Target: the DnaB-like helicase N-terminal domain-containing protein from *Williamsia sterculiae*.

Target sequence: MLAMDERITEHDLSEPVVDDIDQAVDGGAFGDDPDAEIGVALAVERAVLSALLWAPAAVARAITAVLLPKHFVSHQHATIYAAIADVATRTAPMPALVNARLVEAGHYTTGVASLMVSVVSPAGPVPAVVEIPHLADKLLALWYRRGHQVLLARMAQHVRESPVEDLAGHWAQLTDYQHKAADDFYTRRNQLADLT

Starting binder: SELEEFEKALEEVVEGLGKINPELAAILSGAKDLEEYAEAFADYILESDDSDKNQAYFRIIHDAFMRNNPDLGIELFGAATGFFVEYMSSQ

The predicted pose of the binder on its target:
């Protein structure tokens, strides 16, 4: 049973999946491990947050013009990222200012506060400024792949539950979603490539 | 002890900032505890016009406290957050 409102989930094509949605648990069919892929996504997301919190204002603005909160798999990472993006419109996203923005916006939960501590002082080195567009591109590619998994799951549900005469219409709708997602993804990927 | 760790972190900050911002280093060296330290820094930031440099100064300060005692680094981060929140709500 889903914890999220379906309207909210469909409003953003690739909602953060860690907090709210039943996850596919079977990664064995093609040697894939869904938990490993989520782990990679979470690690990339933390690296982007860490790097942006110590990045110059101009770099933070350039990245946040391309990468959006909806691209994050973690809802808490997306919340922090949105605060970074907001602060970056005016000033370098210094960690204490980003925290203050999170408080002002009503998003400074215990979980978010703890996560801010960990991304401000990560166990490993903070990624270099030059790495940020590459990390953002990887984050975007992971989002794009997750979006395809969502579309395939929706079509599988239609195949199980819809009358035969409706299946062509469902495919047409999913194809339209995929085309729009691809146009958006490649546009943003090109923008990130221009920052390298 | 926590006092010794605070004093060592302050020494590292004064050394790290002294080359690039001796004014800020002098201001911070007068602080007696973590709350005074965070307030002095926040007051400086609010009047400064170079946010990239201010971010770099915060990094030097925060890293010095984290190296000496992670609890002090976390407390510094929280105190600085509190002063910025207070400033925003007084606008």
């Amino acid at each position: 049973m889903l914890a999220m409102d379906e309207r909210i989930t469909e409003h953003d094509l690739s909602e953060p999946v860690v907090d709210d949605i039943d996850q596919a648990v079977d990664g064995g069919a093609f040697g894939d491990d869904p938990d490993a892929e989520i782990g990679v996504a979470l690690a990339v997301e933390r690296a982007v947050l860490s790097a942006l919190l110590w990045a110059p204002a101009a770099v933070a603005r350039a990245i946040t013009a391309v990468l959006l909160p909806k691209h994050f798999v973690s809802h808490q990472h997306a919340t922090i990222y949105a605060a970074i993006a907001d602060v970056a419109t005016r000033t370098a996203p210094m960690p204490a200012l980003v925290n203050a923005r999170l408080v002002e916006a009503g998003h400074y939960t215990t979980g978010v506060a703890s996560l801010m501590v960990s991304v401000v002082s990560p166990a490993g080195p903070v990624p270099a400024v030059v790495e940020i567009p590459h990390l953002a591109d990887k984050l975007l590619a992971l989002w794009y792949r997750r979006g395809h998994q969502v579309l395939l799951a929706r079509m599988a549900q239609h195949v199980r539950e819809s009358p035969v005469e409706d299946l062509a219409g469902h495919w047409a709708q999913l194809t339209d979603y995929q085309h729009k997602a691809a146009d958006d993804f490649y546009t943003r990927r090109n923008q990130l490539a221009d920052l390298t | 002890s926590e006092l010794e760790e605070f004093e060592k972190a302050l020494e590292e900050v004064v050394e790290g900032l002294g080359k690039i911002n001796p004014e800020l280093a002098a201001i911070l060296s007068g602080a007696k505890d973590l709350e005074e330290y965070a307030e002095a820094f926040a007051d400086y930031i609010l009047e400064s016009d170079d946010s990239d440099k201010n971010q770099a100064y915060f990094r030097i300060i925060h890293d010095a406290f984290m190296r000496n005692n992670p609890d002090l680094g976390i407390e510094l981060f929280g105190a600085a957050t509190g002063f910025f929140v207070e400033y925003m709500s007084s606008q």

The contacts and outcomes below are a structure prediction model's reading of the interface; none was measured in a laboratory.

## Trial 1: S51N + Q55I

Both mutations fell on helix 4 of the binder. S51 hydrogen-bonded to the target's T91 and to the backbone of A92. Q55 hydrogen-bonded to the backbone of the target's L53 and A55 and lay against W54, A92 and M94. The pair was predicted to impair binding severely. Neither new side chain could be placed with confidence, so no new contacts can be read. Asparagine is larger than serine, so crowding near T91 and A92 may have contributed. The starting design remained the current lead.

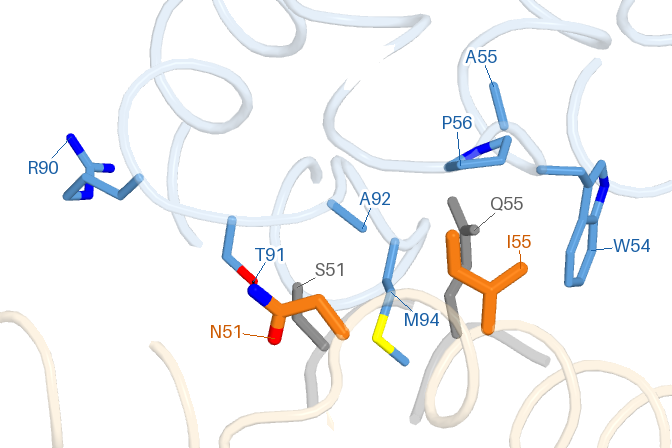
S51N and Q55I near target residues W54, T91, A92 and M94, with old side chains gray, new ones orange and the target blue. The close-ups each come from a single predicted structure, whose polar contacts are dashed; some don't hold up in repeat predictions, and the text doesn't count them.

## Trial 2: G78M + S89R

These mutations were on helix 5, where neither G78 nor S89 had a steady contact with the target. Predicted affinity increased clearly. R89 now packed on the target's E104 and formed a salt bridge with it, while M78 only grazed N99, Y108 and V117. The pairing of opposite charges at E104 probably helped, though the trial does not separate the two mutations. Both were carried forward, and the design with M78 and R89 became the current lead.

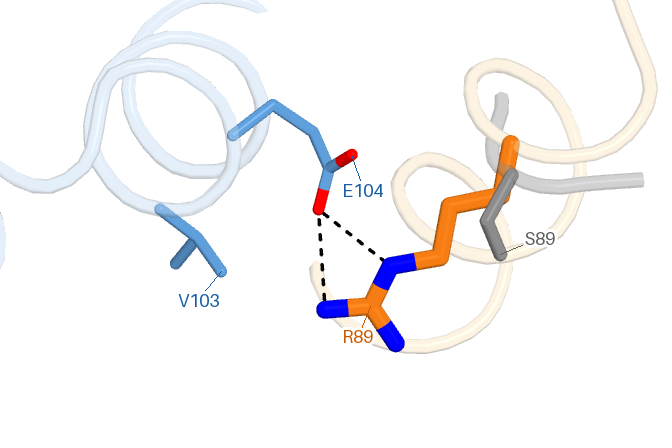
S89R beside target residues V103 and E104.

## Trial 3: F58W + V85I

F58, on helix 4, packed on the target's W54, M94 and P95. V85, on helix 5, packed on A100, V103 and E104. The predicted effect of the double mutation was strongly negative. W58 kept W54 and M94 but lost P95; I85 lost E104, and the binder's F77 lost V117. Tryptophan's larger ring system may have been too big for the space phenylalanine filled. The current lead was unchanged.

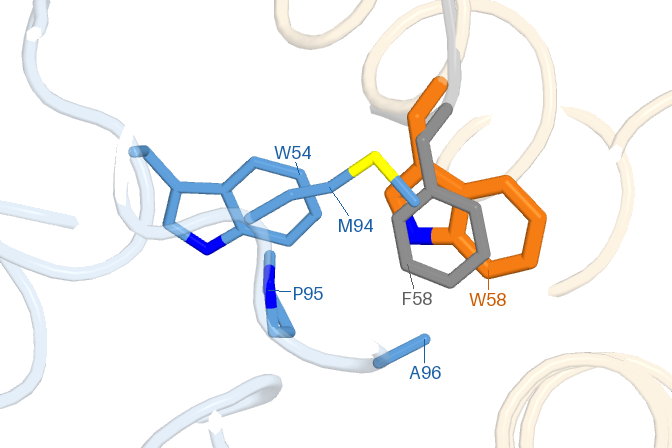
F58W beside target residues W54, M94, P95 and A96.

## Trial 4: F77L + T81S

On helix 5, F77 covered a broad nonpolar patch of the target: P95, A96, M116, V117 and V120, along with N99. T81 hydrogen-bonded to N99 and packed on it and on A100. The predicted effect was neutral. L77 held on to P95, A96 and V120, and S81 kept the hydrogen bond to N99, although the binder's H62 lost its hydrogen bond to S121. The likely reason is conserved chemistry: leucine is still nonpolar, and serine still has a hydroxyl. The lead stayed as it was.

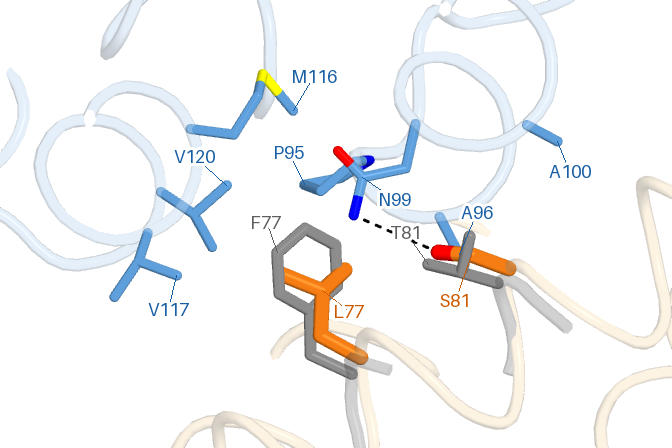
F77L and T81S with target residues P95, A96, N99, V117 and V120.

## Trial 5: N54D + Q55K + M88I

N54 had no steady contact. Q55 made its two backbone hydrogen bonds and packed on the target's W54, A92 and M94, while M88, on helix 5, packed on A100, R101 and E104. Together the three mutations were expected to hurt binding. Yet K55 hydrogen-bonded to the backbone of L52, L53 and A55 and touched more residues than Q55 had, I88 kept all of M88's contacts, and D54 brushed M94. The contacts do not explain the loss, and the lead was retained.

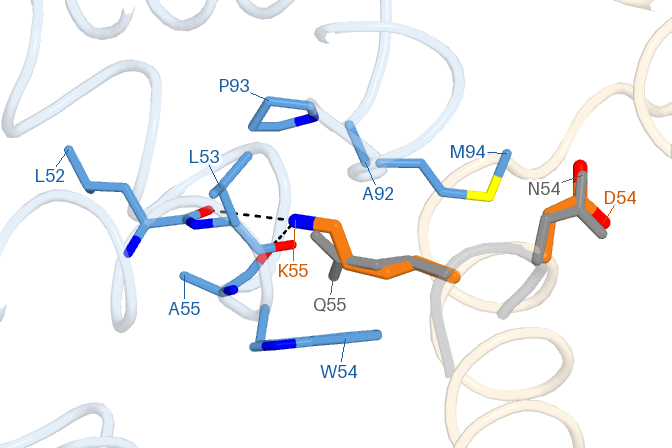
N54D and Q55K near target residues L52, L53, W54, A55 and M94.

## Trial 6: Q55N + H62A + F77T

In the current lead, Q55 held the backbone of the target's L53 and A55, H62 hydrogen-bonded to S121, and F77 covered the patch from P95 to V120. Predicted affinity decreased sharply with all three changed. The model did not settle on a placement for any of the new side chains. Threonine is smaller and more polar than phenylalanine, which may have weakened the nonpolar packing, but the other two mutations could share the blame. Nothing was carried forward.

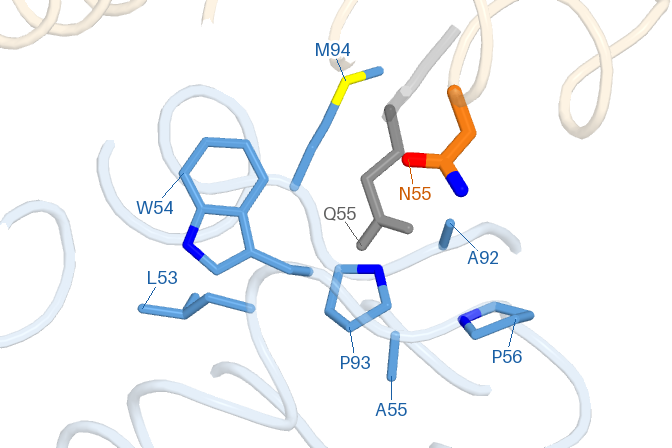
Q55N near target residues L53, W54, A55, A92 and M94.

## Trial 7: R59Q + M66K

Both residues sat on helix 4. R59 packed on the target's W54, and M66 lightly touched S121. This pair was predicted to diminish binding greatly. Q59 still packed on W54, and K66 gained hydrogen bonds to S121 and to the backbone of P122. The binder moved as a whole, however, and F77 lost P95 and A96 while S51 lost A92. The new polar contacts may not have repaid that lost packing. The lead did not change.

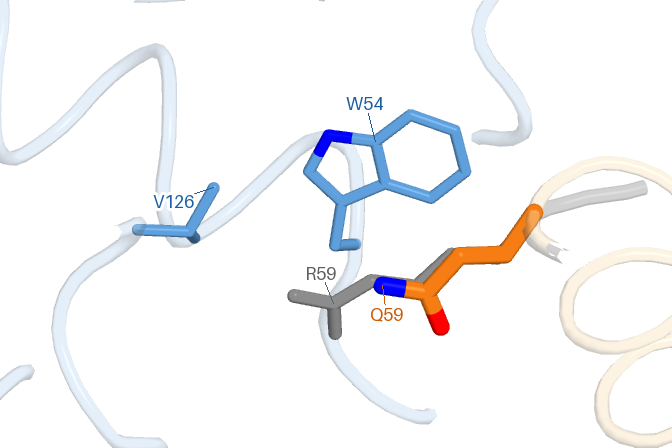
R59Q beside target residues W54 and V126.

## Trial 8: Q55Y + R89H

Q55 made its usual hydrogen bonds to the backbone of the target's L53 and A55, and R89 its salt bridge with E104. The predicted effect was strongly negative. Neither Y55 nor H89 received a trustworthy position. Tyrosine is much bulkier than glutamine and may not have fitted among W54, A92 and M94, but the change at R89 came with it, so the cause stays open. The lead was kept.

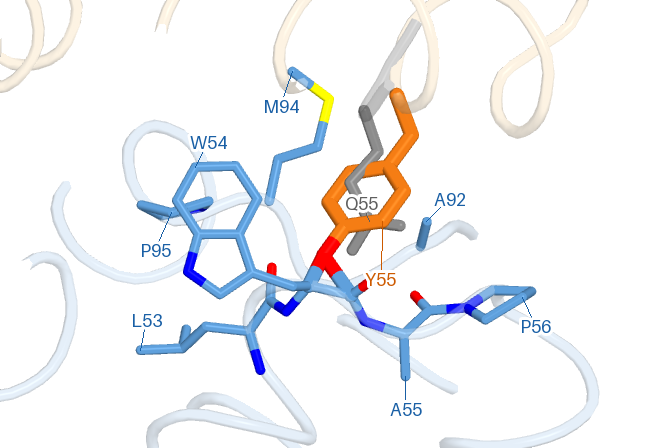
Q55Y near target residues L53, W54, A55, A92 and M94.

## Trial 9: F77D + A80I + R89L

F77 packed across the target's nonpolar patch, A80 just reached A96, and R89 paired with E104. Despite such drastic changes, binding was predicted to be about as good as before. D77 kept only faint contact with A96 and V120, and L89 touched nothing steadily. I80, though, packed on A96, as did the binder's F58. Isoleucine's added nonpolar bulk at A96 may have offset some of the losses. The lead remained in place.

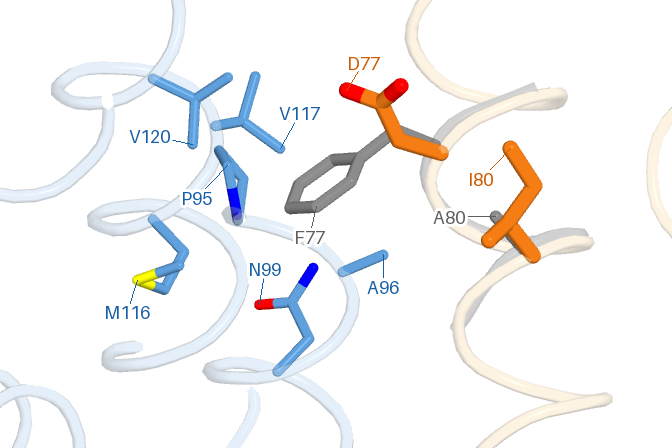
F77D and A80I with target residues P95, A96, N99, V117 and V120.

## Trial 10: T81F + M88T

T81 hydrogen-bonded to the target's N99 and packed on N99 and A100. M88 packed on A100, R101 and E104. Swapping both was predicted to impair binding badly, and neither new residue had a reliable pose. Phenylalanine is bulkier than threonine and its side chain cannot hydrogen-bond to N99, a plausible cause, although M88T may also have contributed. The lead was unaffected.

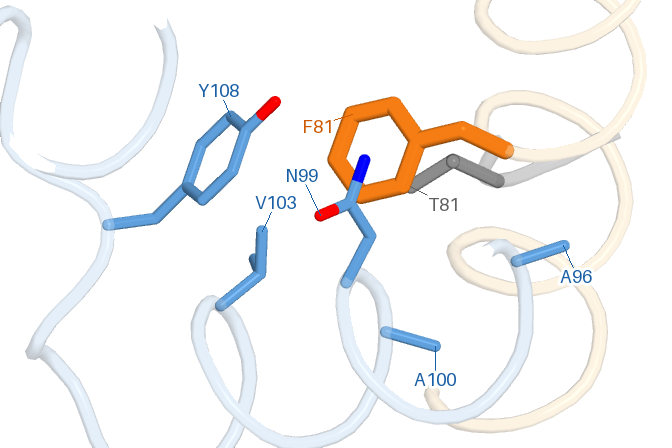
T81F near target residues A96, N99, A100, V103 and Y108.

## Trial 11: Q55L + F58Y

Q55 hydrogen-bonded to the backbone of the target's L53 and A55 and packed on W54, A92 and M94. F58 packed on W54, M94 and P95. No real change in affinity was predicted. L55 gave up the hydrogen bonds but packed on W54, A55, A92 and M94; Y58 kept W54 and P95. Tyrosine keeps a ring the size of phenylalanine's, which may be why the site tolerated it. The current lead stood.

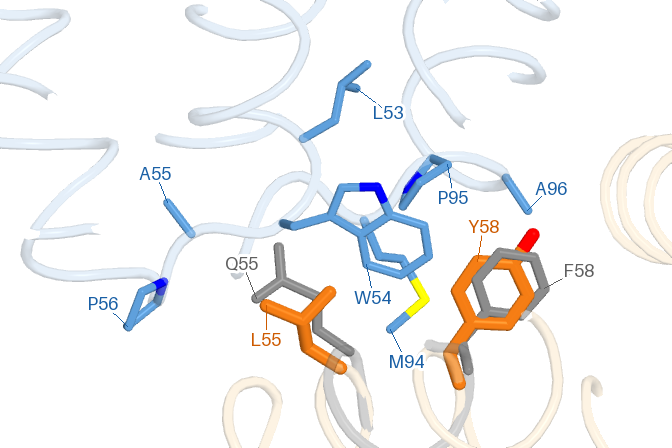
Q55L and F58Y near target residues L53, W54, A55, M94 and P95.

## Trial 12: Q55I + F77I

Here Q55, with its two backbone hydrogen bonds, and F77, with its wide nonpolar footprint, both became isoleucine. The double mutation was expected to hurt binding. I55 packed only on the target's W54 and M94, and I77 merely skimmed A96, N99 and V120. Isoleucine branches right next to the backbone, unlike leucine, and that shape may reach these surfaces less well. The lead was not replaced.

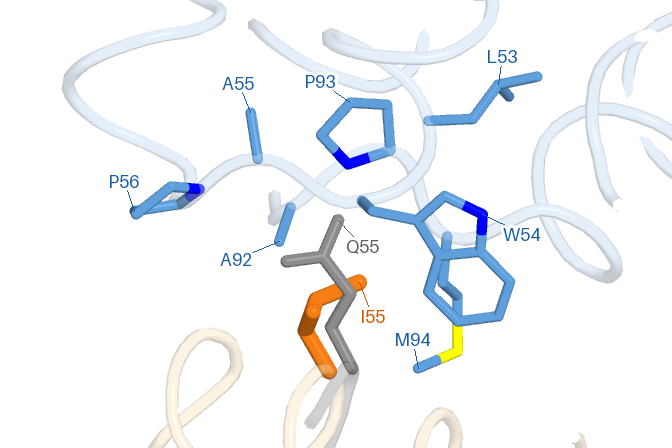
Q55I near target residues L53, W54, A55, A92 and M94.

## Trial 13: A42V + Q55N + F77L

A42, on helix 3, had no steady contact with the target. Q55 and F77 had the roles already described. This combination was predicted to boost binding clearly. V42 still touched nothing steadily, N55 kept the hydrogen bond to the backbone of L53 and the packing on W54 and M94, and L77 kept P95, A96 and V120. Overall the listed contacts shrank, so they do not explain the gain, and no single mutation can be credited. All three joined M78 and R89 in a new current lead.

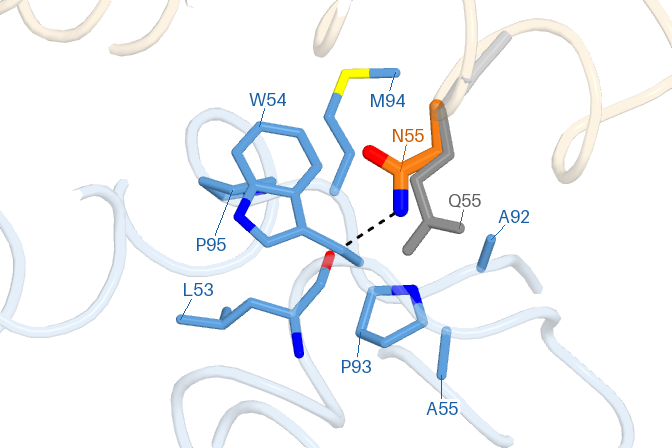
Q55N near target residues L53, W54, A55, A92 and M94.

## Trial 14: F58R + M78I + F84E

F58 packed on the target's W54, M94 and P95; F84, on helix 5, packed on M94, A96 and L97; M78 made only light contact. Predicted affinity fell steeply, and none of the three new side chains was placed confidently. Two aromatic residues facing a largely nonpolar surface had become charged, which is a likely cause. The lead was kept.

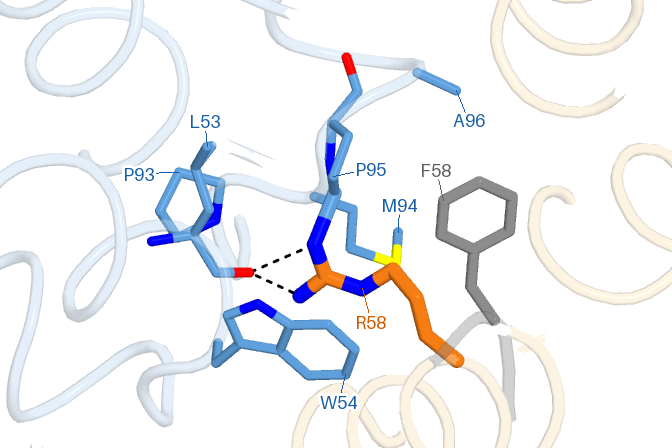
F58R near target residues W54, P93, M94, P95 and A96.

## Trial 15: F58E + R89V

F58 filled the same nonpolar site, and R89 held its salt bridge with the target's E104. The predicted effect was negative. E58 still packed on W54, M94 and P95 and even gained a hydrogen bond to the backbone of A96, but V89 had no steady contact and F84 lost M94. Losing the opposite charge at E104 may have mattered, as may placing a charge among nonpolar residues. The lead held.

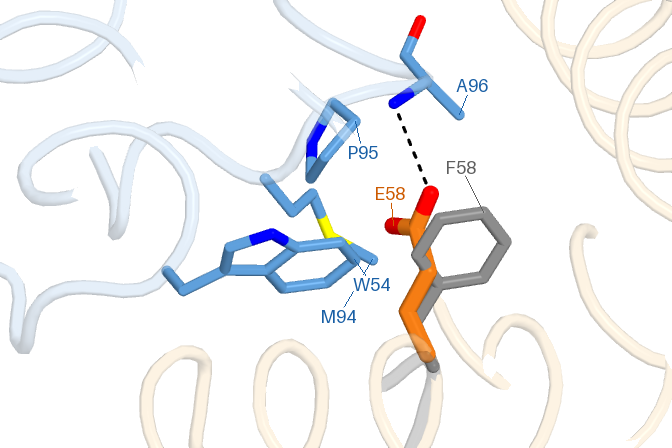
F58E beside target residues W54, M94, P95 and A96.

## Trial 16: F58I + H62M + M88W

F58 packed on the target's W54, M94 and P95, H62 lightly touched W54, V120 and S121, and M88 packed on A100 and E104. The trio was predicted to weaken binding greatly. I58 lost P95, W88 lost A100 and barely met E104, and L77 lost V120, while M62 gained packing on W54. Isoleucine lacks phenylalanine's flat ring, one possible reason among several. No mutation was carried forward.

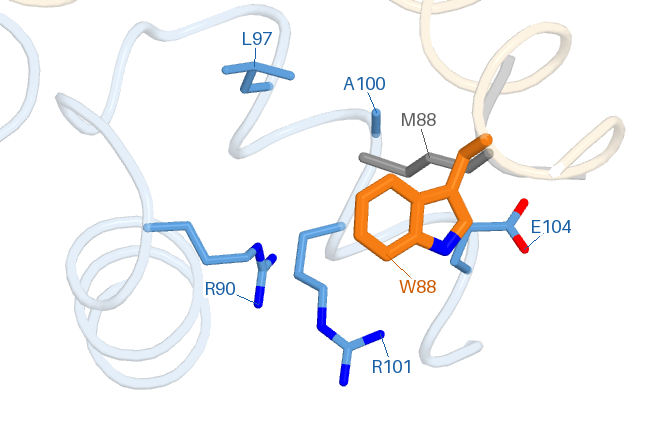
M88W near target residues R90, L97, A100, R101 and E104.

## Trial 17: S51T + M88F

S51 packed on the target's T91 and A92 and hydrogen-bonded to the backbone of A92. M88 packed on A100 and E104. The predicted effect was neutral. T51 kept T91 and the hydrogen bond, and F88 shifted its packing to L97. Threonine retains serine's hydroxyl, which probably helped preserve the contact. The lead stayed put.

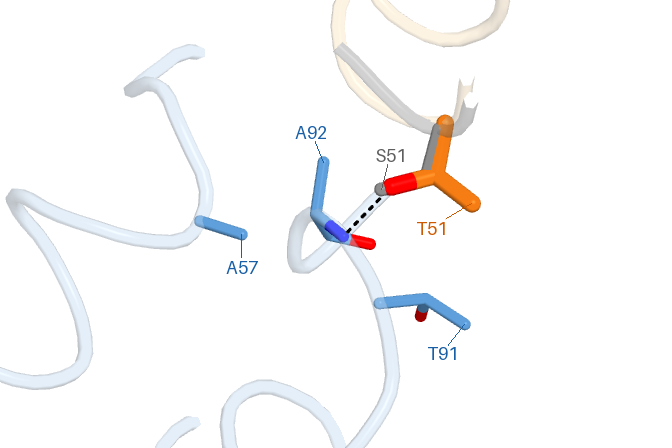
S51T beside target residues A57, T91 and A92.

## The final design

The best design overall was therefore the lead from trial 13, carrying A42V, Q55N, F77L, G78M and S89R. It was predicted to bind better than the starting design.

Final binder: SELEEFEKALEEVVEGLGKINPELAAILSGAKDLEEYAEAFVDYILESDDSDKNNAYFRIIHDAFMRNNPDLGIELLMAATGFFVEYMRSQ

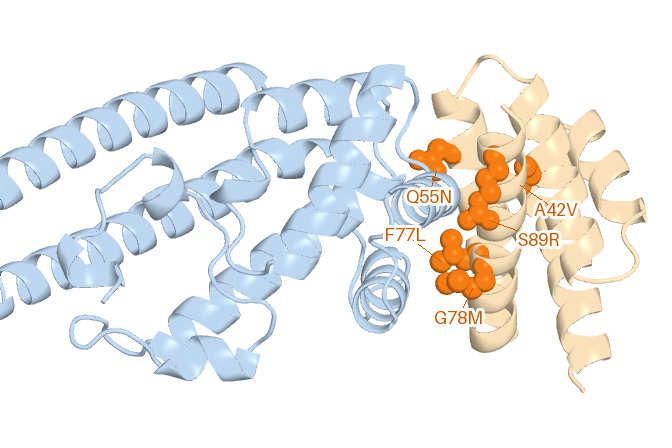
The whole final complex, with the target pale blue, the binder pale orange and the side chains that differ from the start shown as orange spheres.

## What this target wants from a binder

The predictions favor two binder helices working together. On helix 4, position 58 meets the target's W54, M94 and P95 and favors a single aromatic ring: phenylalanine stayed, tyrosine was tolerated, and every trial with tryptophan, isoleucine or a charge there lost ground. Position 51 favors a small hydroxyl residue near T91 and A92. Position 55 is subtler. Asparagine belongs to the best design but also appeared in a failing trio, leucine was tolerated, and isoleucine, lysine and tyrosine appeared only in losing combinations.

On helix 5, position 77 accepts leucine against P95, A96 and V120; isoleucine and threonine came with losses, while aspartate was neutral alongside other changes. Position 81 favors a small hydroxyl residue that can bond to N99. F84 is best left nonpolar, though its one test was shared. At 88, methionine or phenylalanine looks safer than threonine or tryptophan. Arginine at 89 suits the acidic E104, but its loss was once neutral, so its own value is unsettled.

Things to avoid are charges facing the W54, M94 and P95 surface, oversized side chains in filled spaces, and the assumption that more contacts mean better predicted binding.